Nanobody design against an Enterococcus malodoratus Se/S carrier-like protein

The site on this target, a putative Se/S carrier protein-like domain-containing protein from Enterococcus malodoratus, mixes nonpolar side chains with charges of both signs. The chemical problem is to cover such a surface when nonpolar groups shed water readily and charged groups give it up only at a cost. The binding effects and structures described here are all computed, and none is measured.

Target sequence: MQTYGVALFYSTREAMKAEKIAKEAQLAVRIIPTPEKIHASCGFSLKYPLNEEDSLSSLLAEGEIASEGFYHAIQEGLKTEYTLIQKG

Starting binder, a 113-residue nanobody: QVQLQESGGGLVQPGGSLRLSCAASGTDLSENIVGWYRQAPGKERELVASILTIDQNFYAESVEGRFTISRDNVKNTLYLQMNSLKPEDTAMYYCRDDVYESWGQGTQVTVSS

This is the structural model for those sequences.
């Protein structure tokens, strides 16, 4: 069983900017294709460790990057369930 | 203006190989998220493979281990090496620059006995 966060953005450009500032702050984030089960404006999102969620949120606010929402993922084998935590 | 031109499609037998190319102008593929999508008749366009960041690639589960995406930054060209092709891989293949949201015209791949 694995758990992680998925942050959504309104454009690929914003997702890339978010990844850059988060990695510069030493967060363990990476871009992923947005999971098909999640309805989103953009096909790319950020995967992040849940213990870094508050730091990521603060960095996005400081960088004026609007998120479309945050989801928590629970993955067991090939099944992943997503729960919306915060609408952006 | 971003322009993307796919080539390299064709008819192949199951188990065969093809290499797709996408020549780009008006954008620098090395700086953007770029990838290959495909659309079979009656289906939605789906992401097949993408270069997400330097040295980070994504592959759909259906093509993992059989397809390889690569980029030649000098030629500003994106490639898709497709090995062990299956009838299920039959589709129109499109190159996309996901930052500019630009599409090529597509190149047809048909895998049939």
């Amino acid at each position: 069983m694995q758990t992680y966060g998925v942050a959504l953005f309104y454009s690929t450009r914003e997702a890339m900017k978010a990844e850059k500032i988060a990695k510069e702050a030493q967060l363990a984030v990476r871009i992923i294709p947005t999971p098909e089960k999640i309805h989103a404006s953009c096909g790319f999102s950020l995967k992040y460790p849940l213990n870094e969620e508050d730091s990521l949120s603060s960095l996005l606010a400081e960088g004026e990057i609007a998120s479309e929402g945050f989801y928590h993922a629970i993955q067991e084998g090939l099944k992943t369930e997503y729960t919306l935590i915060q609408k952006g | 203006q971003v322009q993307l031109q796919e080539s390299g499609g064709g008819l192949v037998q199951p188990g065969g190989s093809l290499r797709l190319s996408c020549a780009a102008s008006g954008t620098d593929l090395s700086e953007n998220i770029v990838g290959w999508y495909r659309q079979a008749p009656g289906k939605e366009r789906e992401l097949v493979a993408s270069i997400l960041t330097i040295d980070q690639n994504f592959y759909a589960e259906s093509v993992e281990g059989r397809f390889t995406i690569s980029r030649d930054n000098v030629k500003n060209t994106l490639y898709l090496q497709m090995n062990s092709l299956k009838p299920e891989d039959t589709a129109m293949y499109y190159c996309r620059d996901d930052v500019y949201e630009s599409w090529g015209q597509g190149t047809q791949v048909t895998v049939s006995s």

Residues are numbered sequentially along each chain, not by an antibody scheme. Every edit is in the binder, and each variant is made from and compared with the reference, the best design so far.

At the start, the binder's I33 in CDR1 rests against target T12, M16, I31 and F44. In CDR2, L52 meets target I31 and F44, Q56 hydrogen-bonds to the backbone of I31, and F58 joins framework L47 against target P33. In CDR3, D98 lies against target F44 and makes a backbone hydrogen bond to target T12.

1. Do Q56M, F58E and D98V together push affinity up or down? Result: Far down, by prediction. The variant cannot be placed reliably, so its contacts are unknown. Methionine gives up the amide that bonds to target I31, glutamate replaces a ring beside nonpolar target P33, and valine changes the side chain next to target F44. Any of these could contribute.

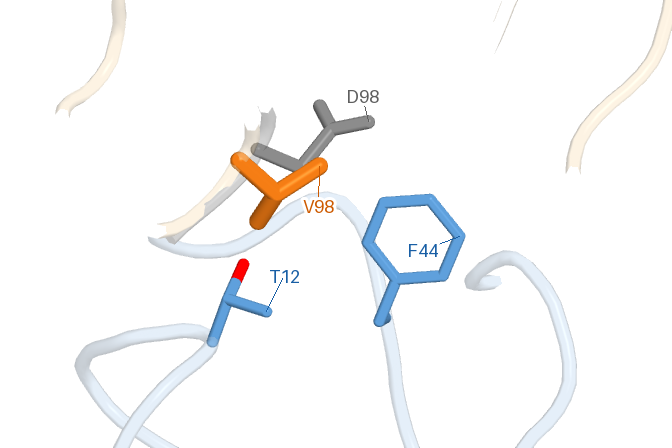
D98V is laid onto the reference pose near target T12 and F44, with the old side chain gray, the new one orange and target residues blue. These views use one predicted model apiece and draw its polar contacts as dashes; only those that persist from model to model count as bonds in the text.

2. Would the F58Y, V99I variant bind more weakly than the reference, or more strongly? Result: Much more weakly, as modelled. Tyrosine adds a hydroxyl to the ring that meets target P33, and isoleucine enlarges a CDR3 residue that only grazes target T12, R13 and M16. No dependable pose emerges, and this pair alone cannot show which addition matters.

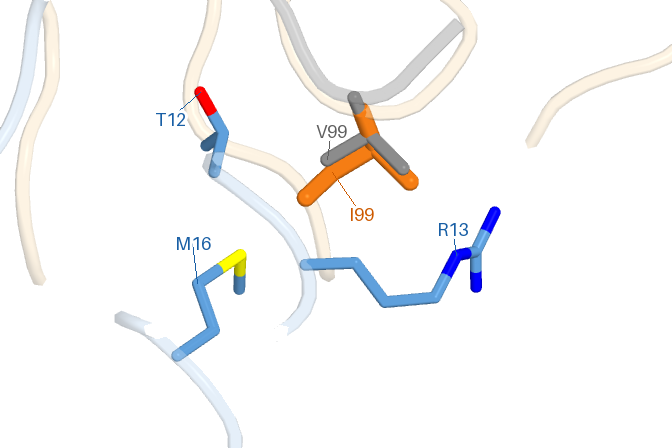
V99I is shown with target T12, R13 and M16.

3. Suppose you are considering ordering the I54D, D98N variant. Does it bind better or worse? Result: Better; predicted binding improves, and this becomes the reference. In CDR2, I54 has no lasting target contact, whereas D54 forms a salt bridge with target K23, despite the like charge of target E19 nearby. N98 keeps the contacts of D98. Binder T53 also gains a hydrogen bond to E19, while Q56 loses its bond to target I31. The new polar pairings plausibly help, but neither edit is tested alone.

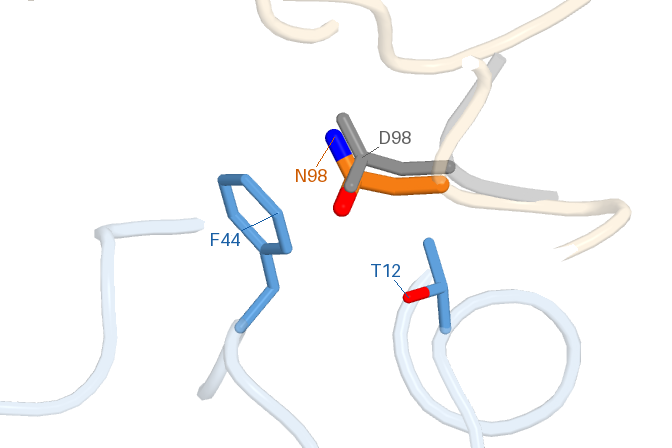
D98N is shown with target T12 and F44.

4. In your opinion, does N57L move affinity up or down? Result: Up, in the computation, and L57 is carried forward. Neither asparagine nor leucine at this CDR2 position touches the target consistently, so the contacts do not explain the gain.

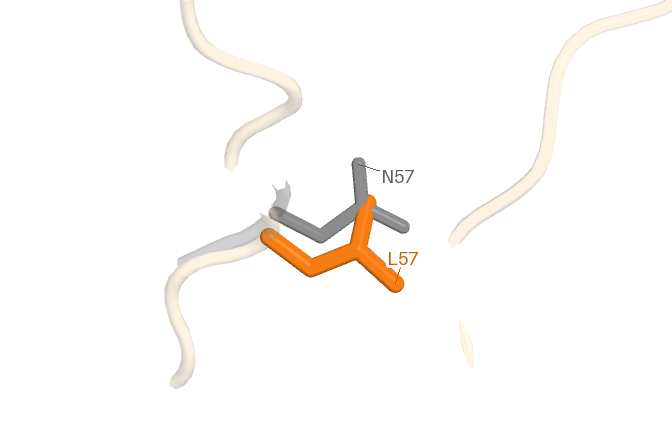
N57L is shown, with no target residue close enough to draw.

5. Would I33L with N98T make binding weaker or stronger? Result: Far weaker, by prediction. Both original residues contact target T12 and F44, and I33 also reaches target M16 and I31. The variant has no trustworthy pose. Both edits change where a side chain branches, which may spoil a close fit.

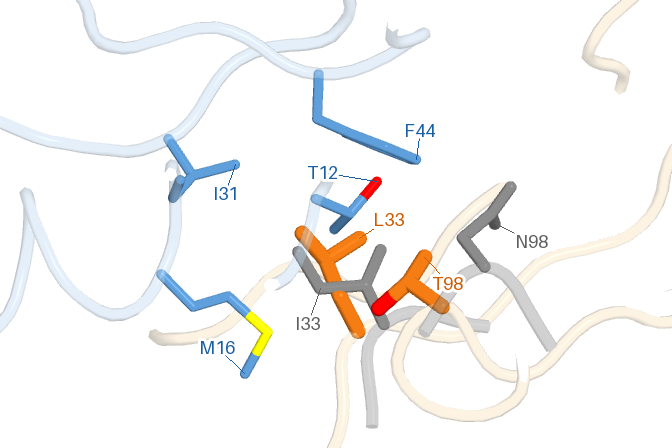
I33L and N98T are shown with target T12, M16, I31 and F44.

6. Is a variant with I33V, L52F and V99I a better or worse binder? Result: Much worse; computed binding drops sharply. The edits shorten binder I33, put a bulky ring where L52 meets target F44, and enlarge V99, which now sits against target R13 and M16. A gap or crowding is conceivable, but the pose is too uncertain to tell.

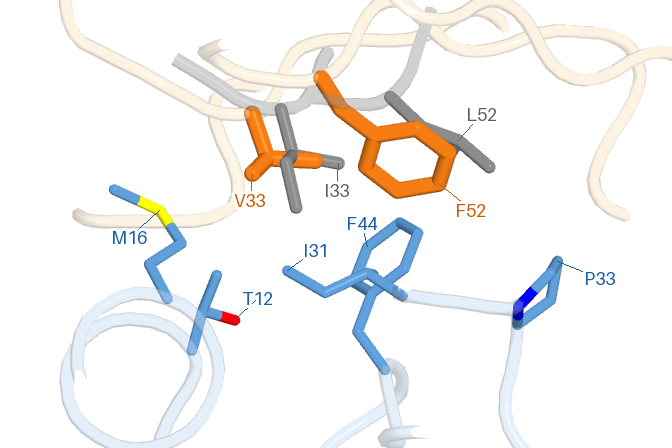
I33V and L52F are shown with target T12, M16, I31, P33 and F44.

7. Does T53N raise affinity or lower it? Result: It lowers predicted affinity greatly. T53 in CDR2 nestles against target M16 and E19 and hydrogen-bonds to E19. Asparagine still makes that bond, but its packing shifts to target M16 and I31. This suggests that threonine's compact, branched shape matters beyond its hydrogen bond.

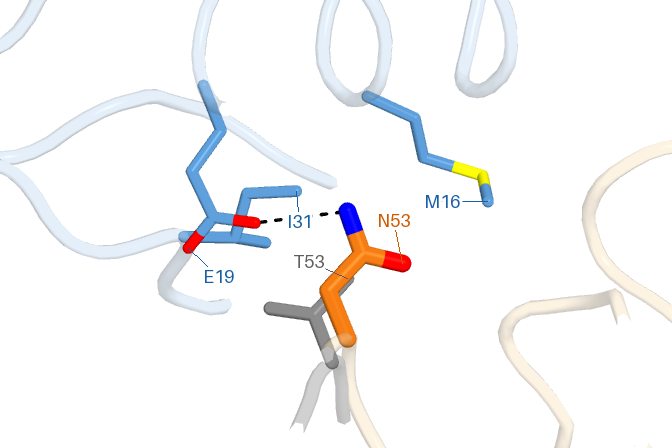
T53N is shown with target M16, E19 and I31.

8. Would the I33T, Q56R, N98A variant hold the target more weakly or more strongly? Result: Far more weakly, the model predicts. No clear binding arrangement is found. Threonine brings a hydroxyl to the largely nonpolar contacts of I33, arginine adds positive charge near target K23 and R30, and alanine trims the side chain beside target F44. Each is a possible cost.

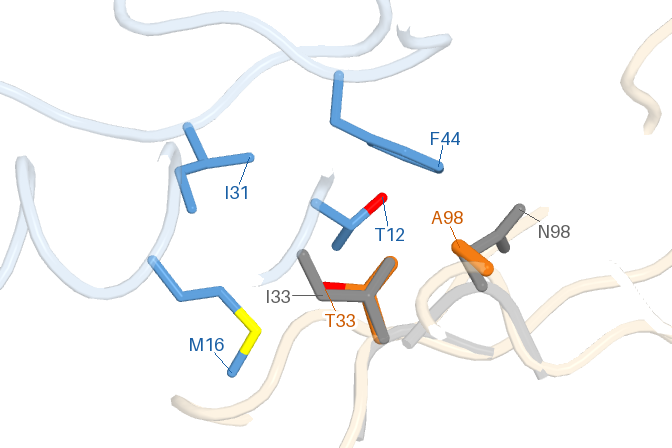
I33T and N98A are laid onto the reference pose near target T12, M16, I31 and F44.

9. If you order the I33T, L52I, V99E variant, should you expect better or worse binding? Result: Much worse binding is expected. Binder I33 and L52 both touch target F44, and both change shape here. Glutamate at 99 might pair with target R13, but would also put a charge beside target M16. Without a reliable pose, these effects cannot be separated.

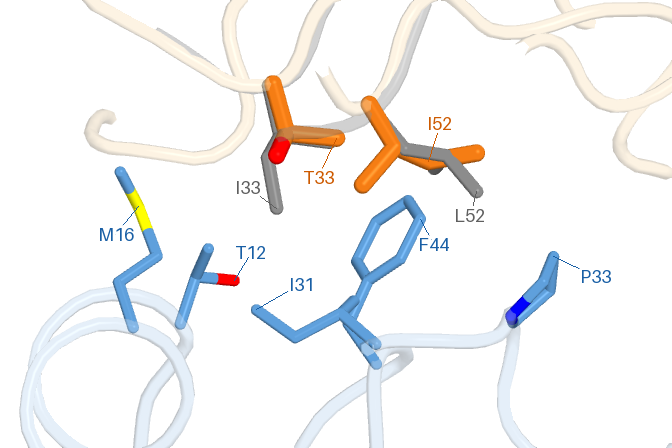
I33T and L52I are laid onto the reference pose near target T12, M16, I31, P33 and F44.

10. Does S50R send affinity up or down? Result: Steeply down, as computed. The small serine in CDR2 just brushes target F44, and the arginine variant finds no convincing placement. There is probably too little room for a long, charged side chain beside this nonpolar surface.

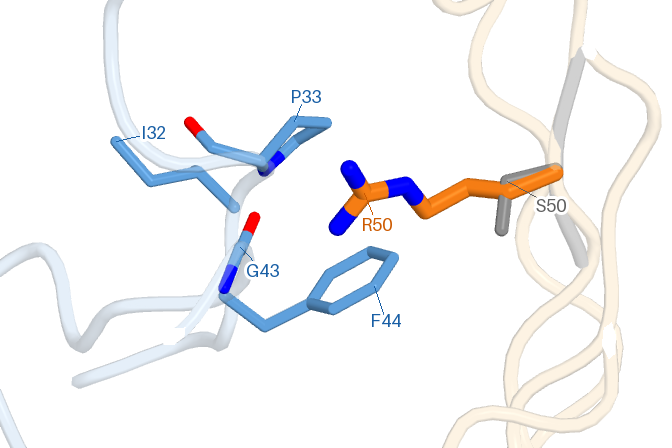
S50R is laid onto the reference pose near target I32, P33, G43 and F44.

11. Would D54I with N98D weaken or strengthen binding? Result: Predicted binding weakens greatly. These edits undo variant 3 while keeping L57. The salt bridge to target K23 disappears and binder T53 loses its packing against target M16, although Q56 regains its bond to target I31. Position 98 keeps its contacts, which points toward CDR2 as the cause, but the restored charge at 98 could matter too.

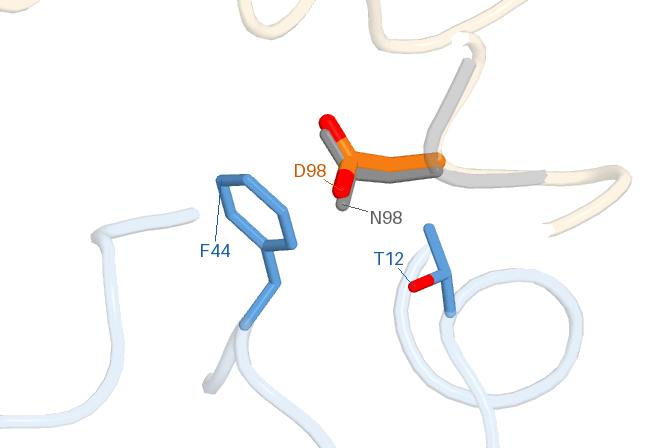
N98D is shown with target T12 and F44.

12. Does the L52K variant bind better or worse than the reference? Result: Far worse, in the model. Leucine offers a branched hydrocarbon surface to the ring of target F44, and with lysine the pose becomes uncertain. A likely reason is the cost of burying a charged amine at a nonpolar contact.

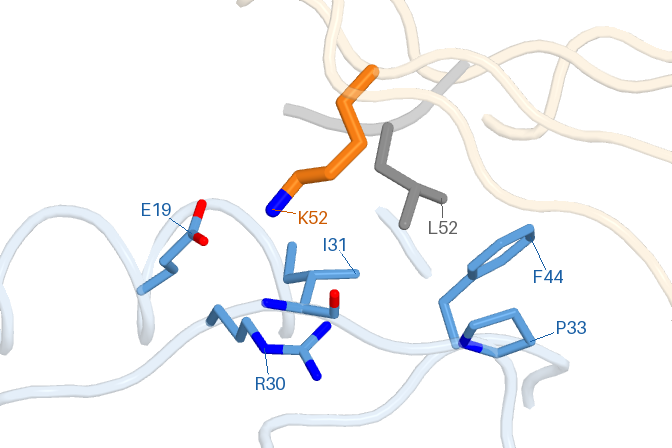
L52K is laid onto the reference pose near target E19, R30, I31, P33 and F44.

13. Which way do Q56D, F58Y and Y100E push affinity? Result: Up, by prediction, and all three enter the reference. Q56 only skims target K23 and R30, whereas D56 forms a salt bridge with R30. In CDR3, E100 likewise turns a glancing contact with target R13 into a salt bridge. Y58 keeps a ring against target P33. Charge pairing is a reasonable explanation, though no edit is isolated.

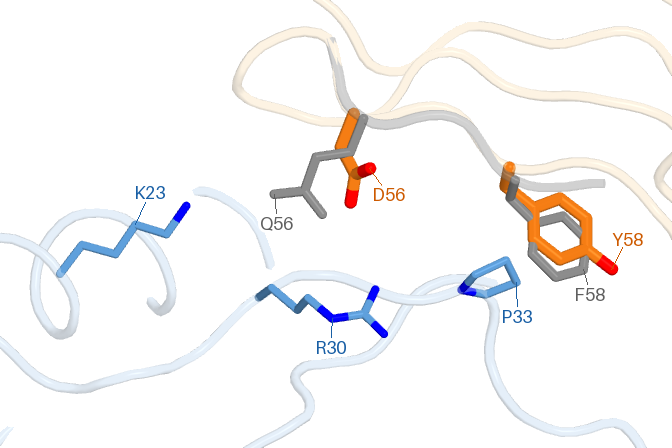
Q56D and F58Y are shown with target K23, R30 and P33.

14. Would the I33L, T53I variant be a weaker or stronger binder? Result: Much weaker, as modelled. L33 touches the same target residues as I33. I53 cannot hydrogen-bond to target E19 through its side chain, and it trades contact with target M16 for I31. Binder D54 is no longer close to E19, but any relief of repulsion seems insufficient. The changes at 53 offer an explanation, without clearing L33.

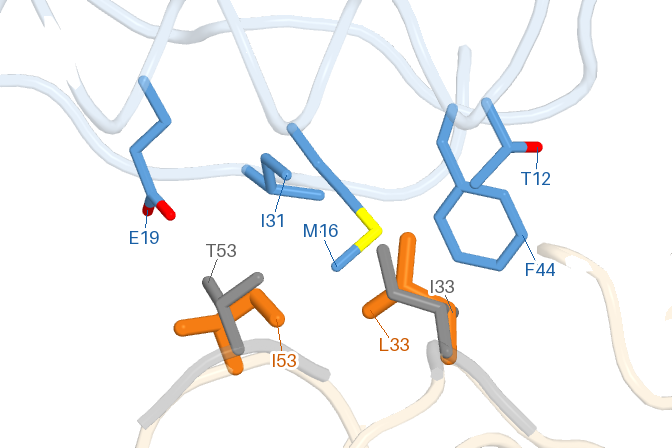
I33L and T53I are shown with target T12, M16, E19, I31 and F44.

15. Before ordering Y58M, would you expect it to bind better or worse? Result: Worse; predicted binding drops. Methionine still meets target P33, and the close approach of binder D54 to target E19 again disappears. A flat aromatic ring probably suits the proline better than a flexible chain does.

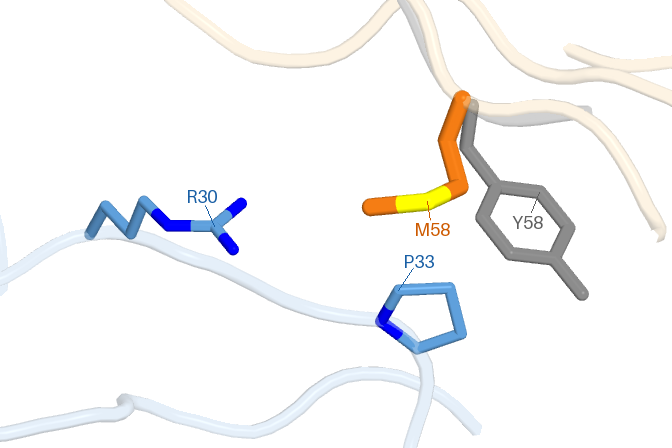
Y58M is shown with target R30 and P33.

16. Does V99T take affinity up or down? Result: Up, according to the computation, and this variant becomes the reference. Threonine is about the size of valine and keeps the contact with target M16, while binder N98 loses its backbone hydrogen bond to target T12. A hydroxyl may suit the partly polar surroundings, but the contacts do not account for the gain.

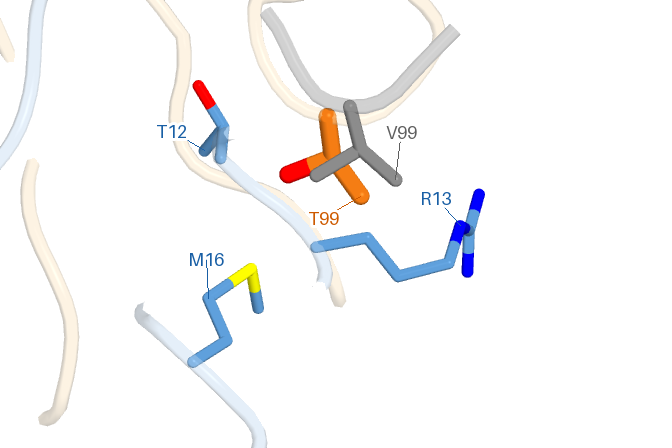
V99T is shown with target T12, R13 and M16.

17. Would I33V with T99K give weaker or stronger binding? Result: Far weaker binding is predicted. Valine removes a carbon from the side chain that meets target T12, M16, I31 and F44. Lysine replaces a compact neighbor of M16 with a long positive chain near target R13. Either could hurt, and no credible pose distinguishes them.

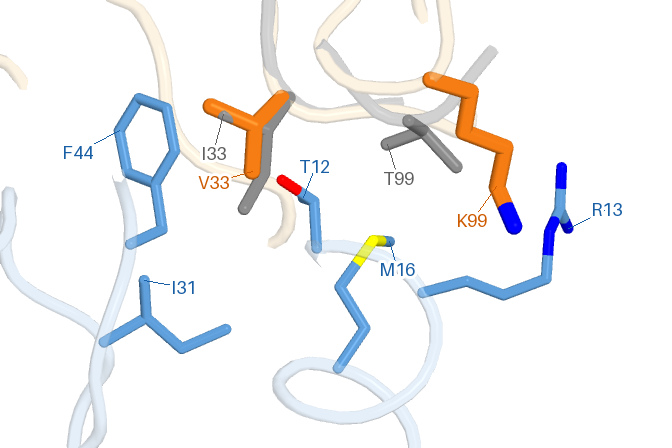
I33V and T99K are laid onto the reference pose near target T12, R13, M16, I31 and F44.

18. Is the T99I variant better or worse at binding the target? Result: Much worse, by prediction. Isoleucine reaches target T12 and R13 as well as M16, so wider contact need not be favorable. Since valine and threonine both fare better, extra bulk is the likely problem. It may also contribute in variants 2 and 6, which carry I99.

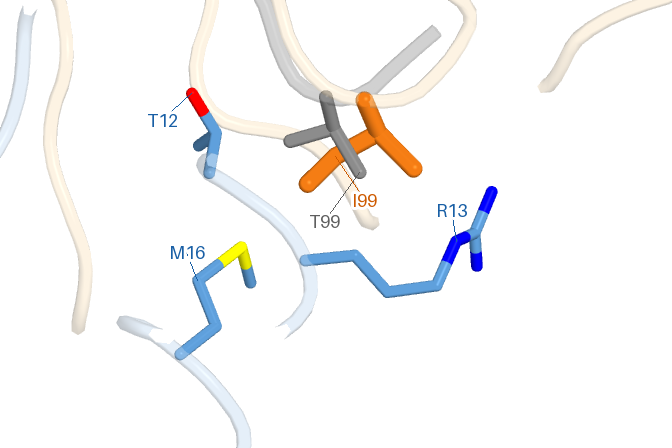
T99I is shown with target T12, R13 and M16.

The best design overall is variant 16, predicted to bind far better than the start, with a confidently modelled interface. It carries I54D, Q56D, N57L, F58Y, D98N, V99T and Y100E.

Final sequence: QVQLQESGGGLVQPGGSLRLSCAASGTDLSENIVGWYRQAPGKERELVASILTDDDLYYAESVEGRFTISRDNVKNTLYLQMNSLKPEDTAMYYCRDNTEESWGQGTQVTVSS

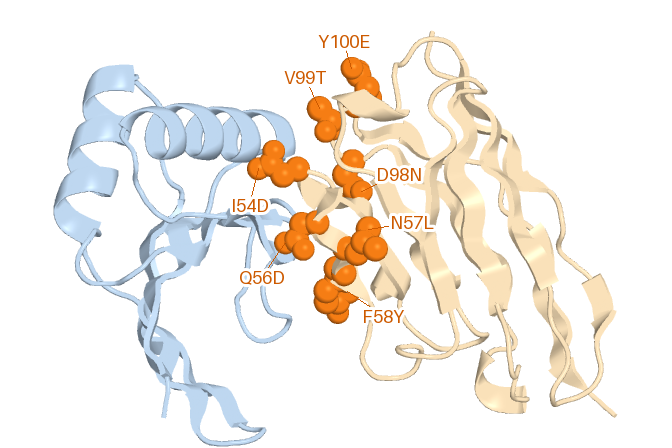
The final complex is shown with the target pale blue, the binder pale orange and the side chains that differ from the start as orange spheres.

The predictions favor a closely fitted nonpolar center, with binder I33 against target T12, M16, I31 and F44, binder L52 and N98 against F44, and binder L47 and an aromatic residue at 58 against target P33. They favor threonine at 53, where it meets target M16 and hydrogen-bonds to target E19, and at 99, also beside M16. Around this center they favor acidic side chains, pairing binder D54, D56 and E100 with target K23, R30 and R13 respectively, although these gains come only in combined edits. Leucine at 57 is favored for reasons the contacts do not reveal.

They argue against long positive side chains at binder positions 50 and 52, asparagine at 53, methionine at 58 and extra bulk at 99. Every variant that replaces I33 also loses much predicted affinity, always alongside other edits, so keeping isoleucine there is the cautious choice.